# Replacements in an antibody against a chalcone isomerase domain-containing protein from Alteromonadales

Target: MRIQFTLALAGLIAFNVNAKEPLHAYLSSGVEVHETDNMNRVEATGPNIRFFLKDKKILATAFVFKDTRNPYPLLNDFAEQFLKRAYASYDYQIFEKNKVMNNFANRKSDGVEYLVDLGGEKCELYLASSVGNQTYIFFNISNEVTNAKCASIGDKLKSVVTQVNESIAINDI

Starting Fv (heavy chain HC, light chain LC, each numbered sequentially): VH: EVQLVESGGGLVQPGGSLRLSCATSGYFASNAALHWVRQAPGKGLEWVASIIPIRGKTNYNQRFKGRFTISLDKSKRTAYLQMNSLRAEDTAVYYCASSLEFDPSYWGQGTLVTVSS VL: DIQMTQSPSSLSASVGDRVTITCRASQSLYDLFLDYLHWYQQKPGKAPKVLISYAKYLQSGVPSRFSGSGSGTDFTLTISSLQPEDFATYYCQHYLSPPWTFGQGTKVEIK

Folding the sequences together gives this model.
Amino acid sequence: MRIQFTLALAGLIAFNVNAKEPLHAYLSSGVEVHETDNMNRVEATGPNIRFFLKDKKILATAFVFKDTRNPYPLLNDFAEQFLKRAYASYDYQIFEKNKVMNNFANRKSDGVEYLVDLGGEKCELYLASSVGNQTYIFFNISNEVTNAKCASIGDKLKSVVTQVNESIAINDI
Amino acid sequence: EVQLVESGGGLVQPGGSLRLSCATSGYFASNAALHWVRQAPGKGLEWVASIIPIRGKTNYNQRFKGRFTISLDKSKRTAYLQMNSLRAEDTAVYYCASSLEFDPSYWGQGTLVTVSS
Amino acid sequence: DIQMTQSPSSLSASVGDRVTITCRASQSLYDLFLDYLHWYQQKPGKAPKVLISYAKYLQSGVPSRFSGSGSGTDFTLTISSLQPEDFATYYCQHYLSPPWTFGQGTKVEIK
Repeated sequence: MRIQFTLALAGLIAFNVNAKEPLHAYLSSGVEVHETDNMNRVEATGPNIRFFLKDKKILATAFVFKDTRNPYPLLNDFAEQFLKRAYASYDYQIFEKNKVMNNFANRKSDGVEYLVDLGGEKCELYLASSVGNQTYIFFNISNEVTNAKCASIGDKLKSVVTQVNESIAINDI
Repeated sequence: EVQLVESGGGLVQPGGSLRLSCATSGYFASNAALHWVRQAPGKGLEWVASIIPIRGKTNYNQRFKGRFTISLDKSKRTAYLQMNSLRAEDTAVYYCASSLEFDPSYWGQGTLVTVSS
Repeated sequence: DIQMTQSPSSLSASVGDRVTITCRASQSLYDLFLDYLHWYQQKPGKAPKVLISYAKYLQSGVPSRFSGSGSGTDFTLTISSLQPEDFATYYCQHYLSPPWTFGQGTKVEIK
């Protein structure tokens, strides 16, 4: 992965050494996404980010949320409520829940990481991170493998988080 | 990379049946919902049905009272809308749309269904 | 079922005008710190396209003259300076729970 500064923008934006323009998933959040060597491309559509990784069986997405109406929610409570909404149509179970430290390109942030069993057919990683600026990033990582148990694929999904986080910079606003 | 292409529209007589197809291309996530939304000529948008691919969970607008059935063939990455006992008021452009919980909808171009004698 | 009511049904305005469209839901759309309300633009002969998601989040590539506000049951789409390409019909839609319903639409005509 390559992160670089452009001298004209010193200290405000981290760029890849290859000088590609960053993508902004939500301008008022300060979240920037830079394509890295681990991915073919990144697409941002409003608050949503799609990461097209070299491993084409992996779907990696993020949602950037800013809550100006409730600036101090507890990360765990917020993450659990969001997960319930996201999986309301499934018979899901939480296989595993961990506190984590997310290493973004320019910042470390607290997070909570879940492995979610979707009816015995699929395991997905769901990660919520509080990144400052009243902003949260929710990640969803999945693999196109049916009947995979979280015990067998969970570590692979977790390793994808490292790849995705290296592409993300959090700027002060 | 997400494309949705509807097909199967056409002219059909009242009381007839028609099956619409929504071919998806590229990546087909298990947690993406597929929807049918219709629009009668000069009218607004009306949600018809949805299906969540992995679980096959369906939801229907009760106005259609069992006349319409949504289904999915995962191997072909294609959703279907089976429409039975068609009536003149079912004349509309039928759109296929997909979404993730946190994503905006993606929409196809629509396919026209005309129910008339 | 949640009913969505838009106002006005149509309007005519000049280029440069500020345009306001309202949407009212029959029950609150607020859940999990989000309002599950989306705004769509539809031009004649085309599929709808999302302008604003979750009441206030502008879709990438949509001009900044579009904005959304409101929470709970009352929502507003604003076009701060109407342009000729903004001739379209605008819909609100809730995405709280099935059945998902749309407002009846607001046709915006350029005078």

All structures and binding effects here are model predictions, not experimental findings.

## HC Phe102Val, LC Tyr36Trp/Lys56Tyr

HC Phe102 rests on target Phe63, Phe82 and Ala86. LC Tyr36 lies against target Arg85, and LC Lys56 grazes target Lys66. Does this mutant enhance affinity, reduce it or leave it alone?

Result: Predicted affinity drops sharply, and no reliable pose emerges. Valine may be too small to reach both target phenylalanines, though the LC replacements could also contribute.

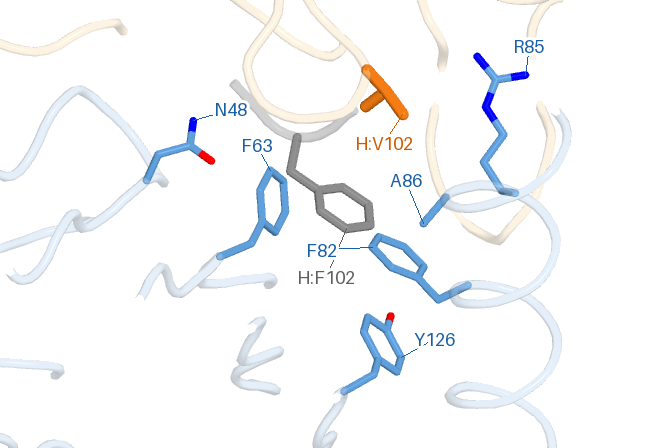
HC Phe102Val on the earlier pose near target Phe63 and Phe82, with the old side chain gray, the new one orange and target residues blue. In every panel, a dashed line is a polar contact in that particular model; some don't hold up in repeat predictions, and the text doesn't count them.

## HC Asp103Tyr, LC Leu32Tyr/Asp35Tyr

HC Asp103 bonds to target Asn48 and Arg50. LC Leu32 touches target Gln81, Phe82 and Arg85, and LC Asp35 pairs with target Arg69. Is this a better binder than the running best?

Result: No, it is predicted to be far poorer. The model cannot place it confidently; removing two salt bridges to arginines is a plausible cause.

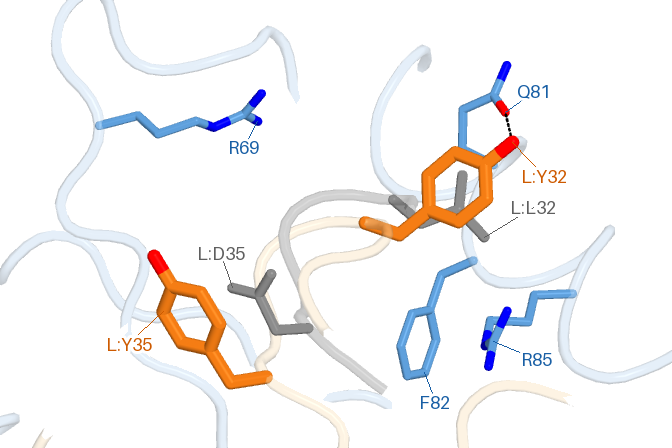
LC Leu32Tyr/Asp35Tyr with target Arg69, Gln81, Phe82 and Arg85.

## HC Tyr27Phe/Lys57Leu, LC Asp35Arg

HC Tyr27 touches target Leu59 and hydrogen-bonds to the backbone of target Ile58. HC Lys57 meets target Ser89, and LC Asp35 pairs with target Arg69. Does the mutant bind more or less avidly?

Result: Much less avidly, the model suggests, with no trustworthy pose. Phenylalanine lacks tyrosine's hydroxyl, and the new arginine may repel target Arg69.

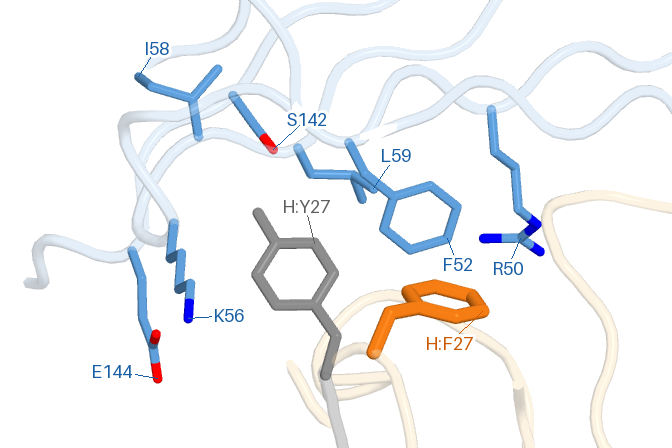
HC Tyr27Phe on the earlier pose near target Ile58 and Leu59.

## HC Phe102His, LC Leu34Tyr/Leu96Trp

HC Phe102 and LC Leu34 share target Phe82, while the LC Leu96 backbone bonds to target Arg85. Do these replacements weaken binding?

Result: Yes, predicted binding is far weaker, and the placement is uncertain. Polar histidine and a bulkier LC residue 34 may both suit this hydrophobic patch poorly.

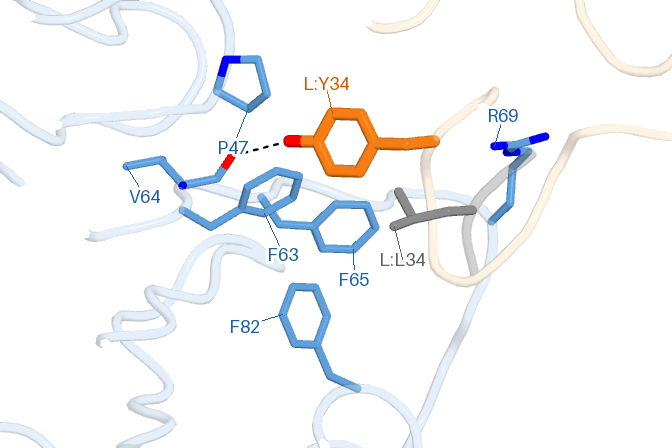
LC Leu34Tyr with target Phe63, Phe65 and Phe82.

## HC Ile54Glu/Leu100Tyr, LC Tyr30Lys

HC Ile54 touches target Glu121, HC Leu100 brushes target Arg50, and LC Tyr30 lies on target Arg69. Which category fits: affinity-enhancing, affinity-reducing or neutral?

Result: Strongly affinity-reducing in the prediction, without a dependable pose. Like charges may be responsible, with glutamate placed by a glutamate and lysine by an arginine.

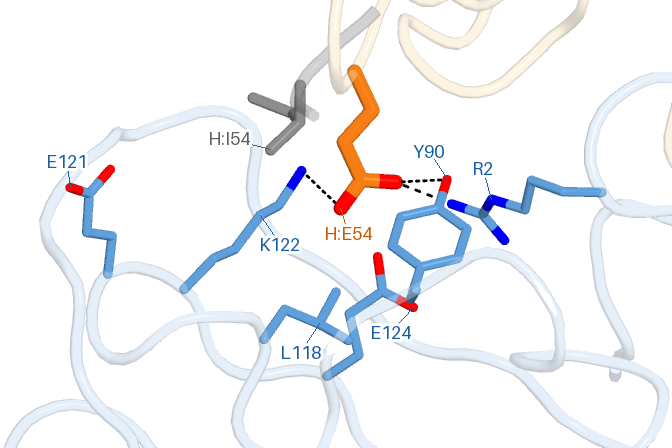
HC Ile54Glu with target Glu121, Lys122 and Glu124.

## HC Glu101Tyr/Phe102Trp, LC Phe33Leu

HC Glu101 pairs with target Arg85, and HC Phe102 covers target Phe63, Phe82 and Ala86. LC Phe33 spans target Phe65, Asp67, Asn70, Pro73 and Phe78. How would you classify the effect on affinity?

Result: A large predicted enhancement, making this the running best. HC Tyr101 reaches target Tyr87, Tyr90 and Asn140 and hydrogen-bonds to target Glu124. HC Trp102 keeps both phenylalanines and adds target Tyr126 and Asn140, while LC Leu33 retains target Phe65, Asp67 and Phe78. Broader aromatic packing probably outweighs the lost salt bridge, but no single replacement can take the credit.

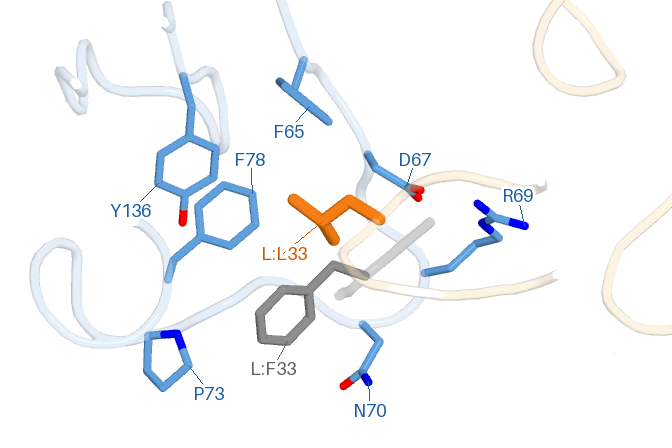
LC Phe33Leu with target Phe65, Asp67 and Phe78.

## HC Ile52His/Pro53Leu/Ile54Leu

HC Ile52 touches target Ser89 and Tyr90, HC Pro53 has no lasting contact, and HC Ile54 now meets target Tyr90, Leu118 and Lys122. Does this mutant beat the running best?

Result: Yes, it is predicted to bind better and becomes the running best. The new residues touch little: HC His52 grazes target Ser89, and HC Leu54 keeps target Lys122. The benefit may come from a shifted pose, in which HC Phe28 and Ser30 gain backbone hydrogen bonds to target Glu144 and Tyr90, respectively.

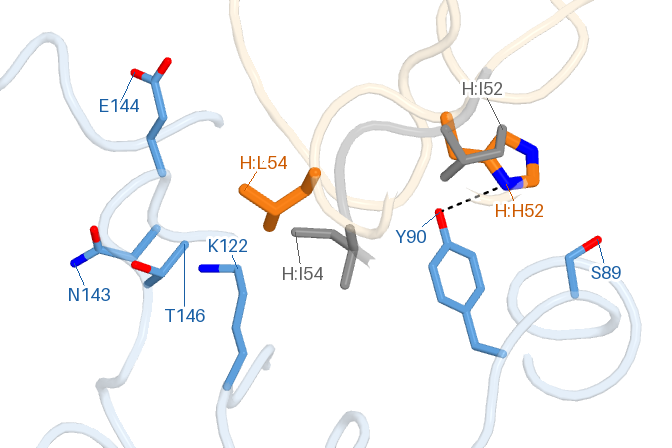
HC Ile52His/Ile54Leu near target Ser89, Tyr90 and Lys122, with the old binder laid onto the new pose.

## HC Phe28Lys/Ala29Tyr/Trp102Asp

HC Phe28 holds target Glu144, HC Ala29 skims target Leu59 and Ser142, and HC Trp102 covers target Phe63, Phe82, Arg85 and Ala86. Is binding now more or less avid?

Result: Far less avid, by prediction. The pose moves, and salt bridges form from HC Lys28 to target Glu144 and from HC Asp102 to target Arg85. They apparently cannot replace tryptophan's packing.

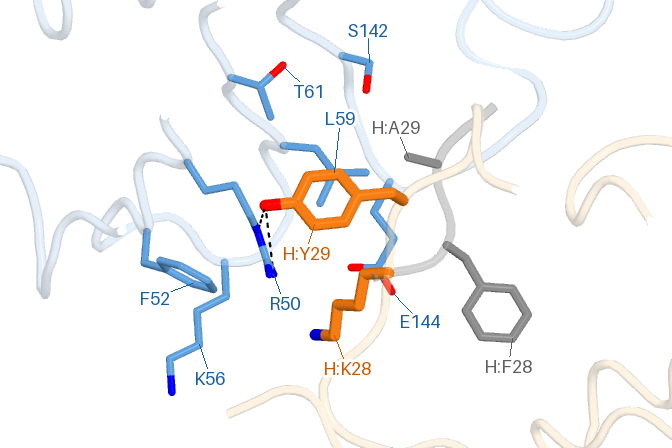
HC Phe28Lys/Ala29Tyr with target Leu59, Ser142 and Glu144.

## HC Asp103Asn/Pro104Met/Tyr106Asn

HC Asp103 bonds to target Asn48 and Arg50, HC Pro104 rests on target Thr45, and HC Tyr106 lightly touches the same area. Is this a weaker binder?

Result: Yes, the model expects weaker binding. None of the new residues holds a contact. Asparagine resembles aspartate in shape but lacks the charge that probably suits target Arg50.

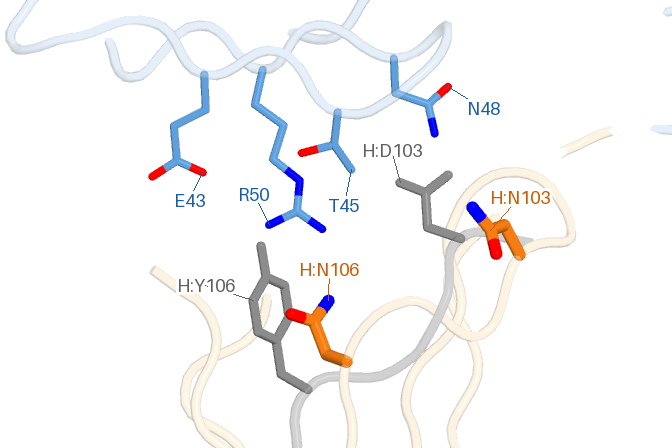
HC Asp103Asn/Tyr106Asn with target Thr45, Asn48 and Arg50.

## HC Tyr27Asn/Ser30Thr, LC Leu96Phe

HC Tyr27 touches target Leu59, HC Ser30 bonds to target Tyr90 and Glu124, and the LC Leu96 backbone holds target Arg85. Is the mutant affinity-enhancing, affinity-reducing or neutral?

Result: Affinity-reducing, as modelled. In a shifted pose, HC Asn27 moves to target Phe52 and HC Thr30 trades target Tyr90 for Ser142, while LC Phe96 keeps its backbone bond. The lost HC contacts may explain the decline.

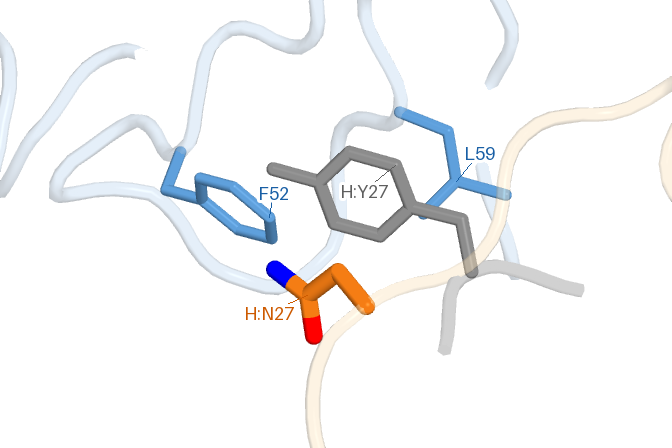
HC Tyr27Asn near target Phe52 and Leu59, with the old binder laid onto the new pose.

## HC Asn31Thr/Asp103Leu, LC Leu33Gly

HC Asn31 brushes the area around target Ala86, and HC Asp103 bonds to target Asn48 and Arg50. LC Leu33 sits on target Phe65, Asp67 and Phe78. Which way does affinity go, if it moves?

Result: Predicted affinity falls. HC Leu103 only grazes target Asn48, and LC Gly33 offers just a backbone bond to target Asp67. Losing both a charge pair and hydrophobic packing is the likely cost.

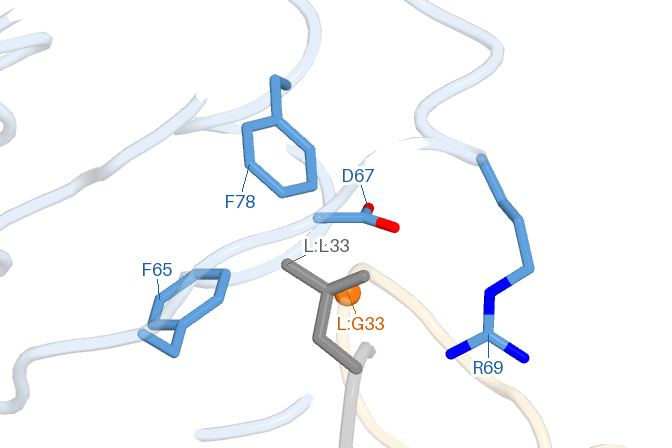
LC Leu33Gly with target Phe65, Asp67 and Phe78.

## HC Tyr27Lys/Tyr101Pro, LC Leu33Lys

HC Tyr27 touches target Leu59, and HC Tyr101 now spans target Thr61, Phe63, Phe82, Ala86 and Asn140. LC Leu33 meets target Phe65, Asp67 and Phe78. Is this better than the running best?

Result: No, they are predicted to be on par, so the running best stays. The pose shifts and HC Pro101 makes little contact. However, LC Lys33 pairs with target Asp67 while still touching target Phe78, and HC Lys27 bonds to target Arg50 and Lys56, perhaps compensating.

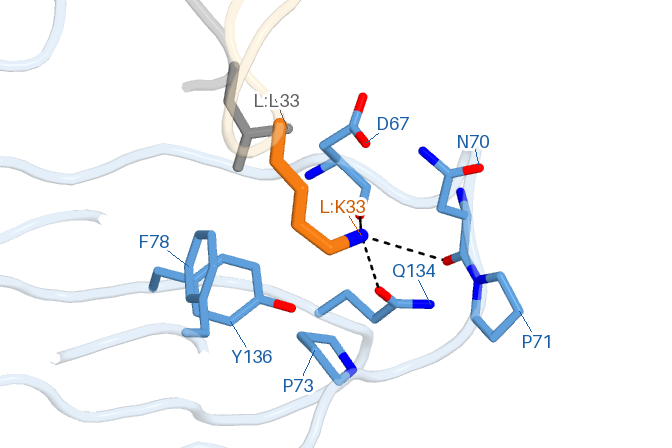
LC Leu33Lys with target Asp67, Asn70, Phe78 and Gln134.

## HC Lys57Pro, LC Tyr36Val/Leu96Phe

HC Lys57 skims target Ser89, while the LC Tyr36 side chain and LC Leu96 backbone bond to target Arg85. Does the mutant bind more or less avidly?

Result: Apparently neither; predicted binding is about unchanged, and the mutant is set aside. HC Pro57 settles on target Ser89, LC Val36 loses its hydrogen bond, and LC Phe96 keeps its own. These positions seem tolerant. The HC Asp103 salt bridge also disappears without evident cost.

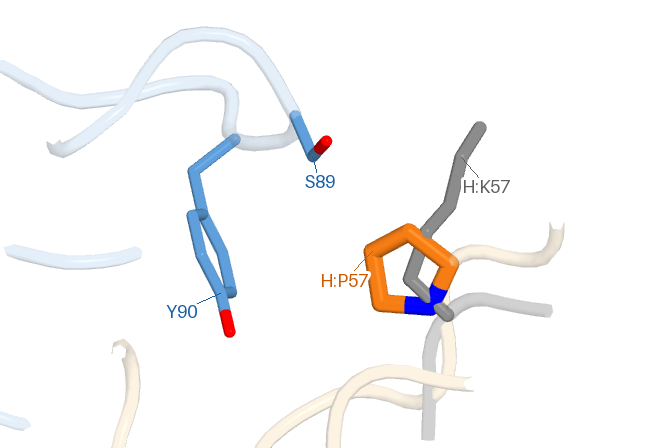
HC Lys57Pro with target Ser89 and Tyr90.

## HC Arg55His, LC Asp31Arg/Tyr95Lys

HC Arg55 lies on target Tyr90. LC Asp31 pairs with target Arg85, which LC Tyr95 just reaches. Is binding weakened?

Result: Not weakened, just about equivalent in the model, and the running best stands. HC His55 keeps target Tyr90. LC Arg31 puts a like charge against target Arg85, but a backbone bond from LC Lys95 to that arginine may offset it.

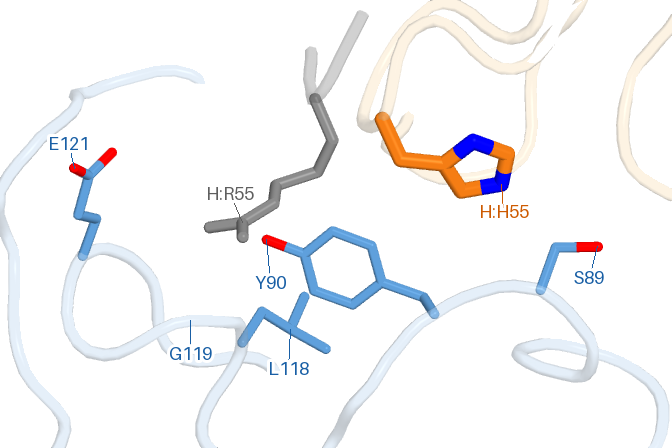
HC Arg55His with target Ser89 and Tyr90.

## HC Phe28Asn/Tyr101Leu, LC Tyr57Arg

HC Phe28 holds target Glu144, HC Tyr101 lies on target Phe63 and Phe82 and bonds to target Asn140, and LC Tyr57 covers target Gly46 and Pro47. Is the mutant affinity-enhancing, affinity-reducing or neutral?

Result: Predicted to be strongly affinity-reducing, with no credible pose. Since proline was tolerated at HC 101 in another combination, losing three rings together may be the problem.

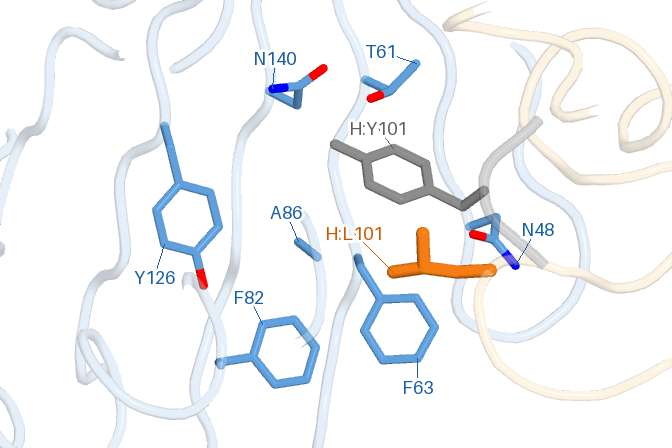
HC Tyr101Leu with target Phe63, Phe82 and Asn140.

## HC Leu100Phe/Tyr101Phe/Tyr106Leu

HC Leu100 touches target Arg50 and Leu59, HC Tyr101 reaches from target Thr61 to Asn140, and HC Tyr106 skims target Glu43, Thr45 and Arg50. How does affinity respond?

Result: Computed affinity falls steeply. HC Phe100 only brushes target Leu59, HC Phe101 keeps just target Ala86, and HC Leu106 loses contact. Extra bulk at 100 and the missing hydroxyl at 101 may together unseat the loop.

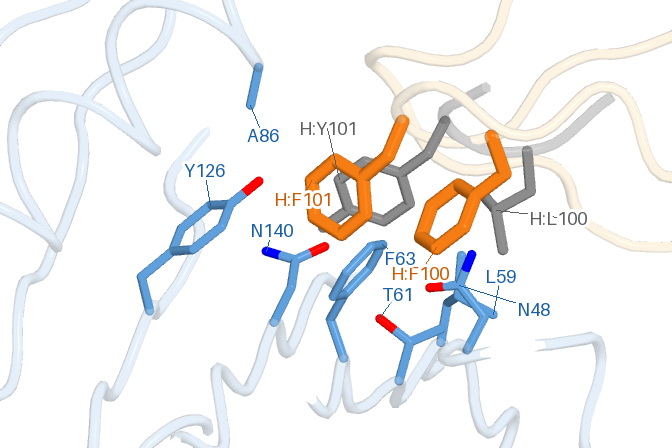
HC Leu100Phe/Tyr101Phe with target Leu59, Ala86 and Asn140.

## HC Trp102Phe/Asp103Leu/Pro104Ile

HC Trp102 covers target Phe63, Phe82, Arg85 and Ala86. HC Asp103 bonds to target Asn48 and Arg50, and HC Pro104 rests on target Thr45. Does this improve on the running best?

Result: No, it is predicted to be much poorer. HC Phe102 keeps the same partners, but HC Leu103 retains only target Thr45 and HC Ile104 loses touch. The lost polar bonds probably matter, though the smaller ring may too.

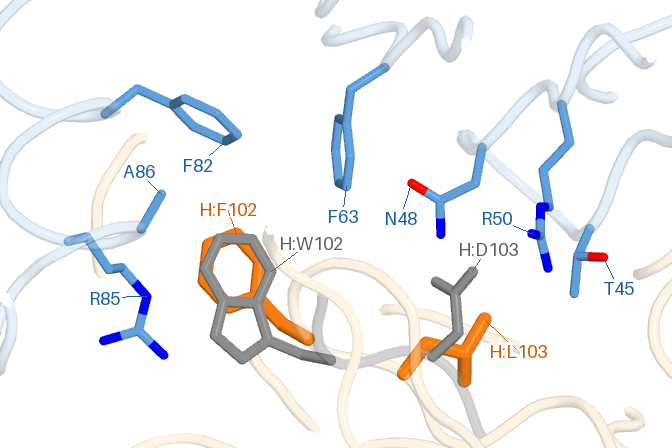
HC Trp102Phe/Asp103Leu with target Asn48, Arg50, Phe63 and Phe82.

## The best design and what this target wants

The best design carries HC Ile52His/Pro53Leu/Ile54Leu/Glu101Tyr/Phe102Trp and LC Phe33Leu. It has a confidently modelled interface and is predicted to bind far better than the start.

Its sequence: VH: EVQLVESGGGLVQPGGSLRLSCATSGYFASNAALHWVRQAPGKGLEWVASIHLLRGKTNYNQRFKGRFTISLDKSKRTAYLQMNSLRAEDTAVYYCASSLYWDPSYWGQGTLVTVSS VL: DIQMTQSPSSLSASVGDRVTITCRASQSLYDLLLDYLHWYQQKPGKAPKVLISYAKYLQSGVPSRFSGSGSGTDFTLTISSLQPEDFATYYCQHYLSPPWTFGQGTKVEIK

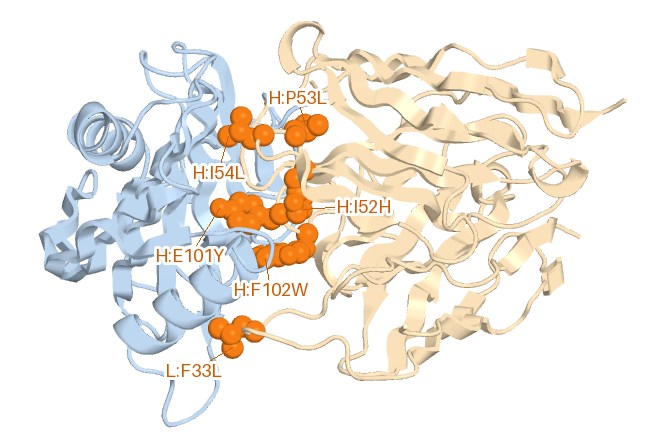
The final complex, with the target pale blue, the binder pale orange and side chains that differ from the start as orange spheres.

The predictions favor large aromatics against target Phe63 and Phe82: tryptophan at HC 102, beside tyrosine at HC 101, although that tyrosine is not indispensable. Leucines at LC 32 to 34 extend the packing to target Phe65 and Phe78, and lysine also appears workable at LC 33.

Around this core, they favor aspartate at HC 103, facing target Asn48 and Arg50, and HC Tyr27, Phe28 and Ser30 against target Leu59, Glu144 and Tyr90. HC 55 and 57 and the LC side chains at 31, 36, 95 and 96 look more forgiving.

Mutants with a small or polar residue at HC 102, without aspartate at HC 103, or with glycine at LC 33 all fare worse in the model. These replacements always came with others, so the case for avoiding them is an inference, best supported at HC 102 and 103.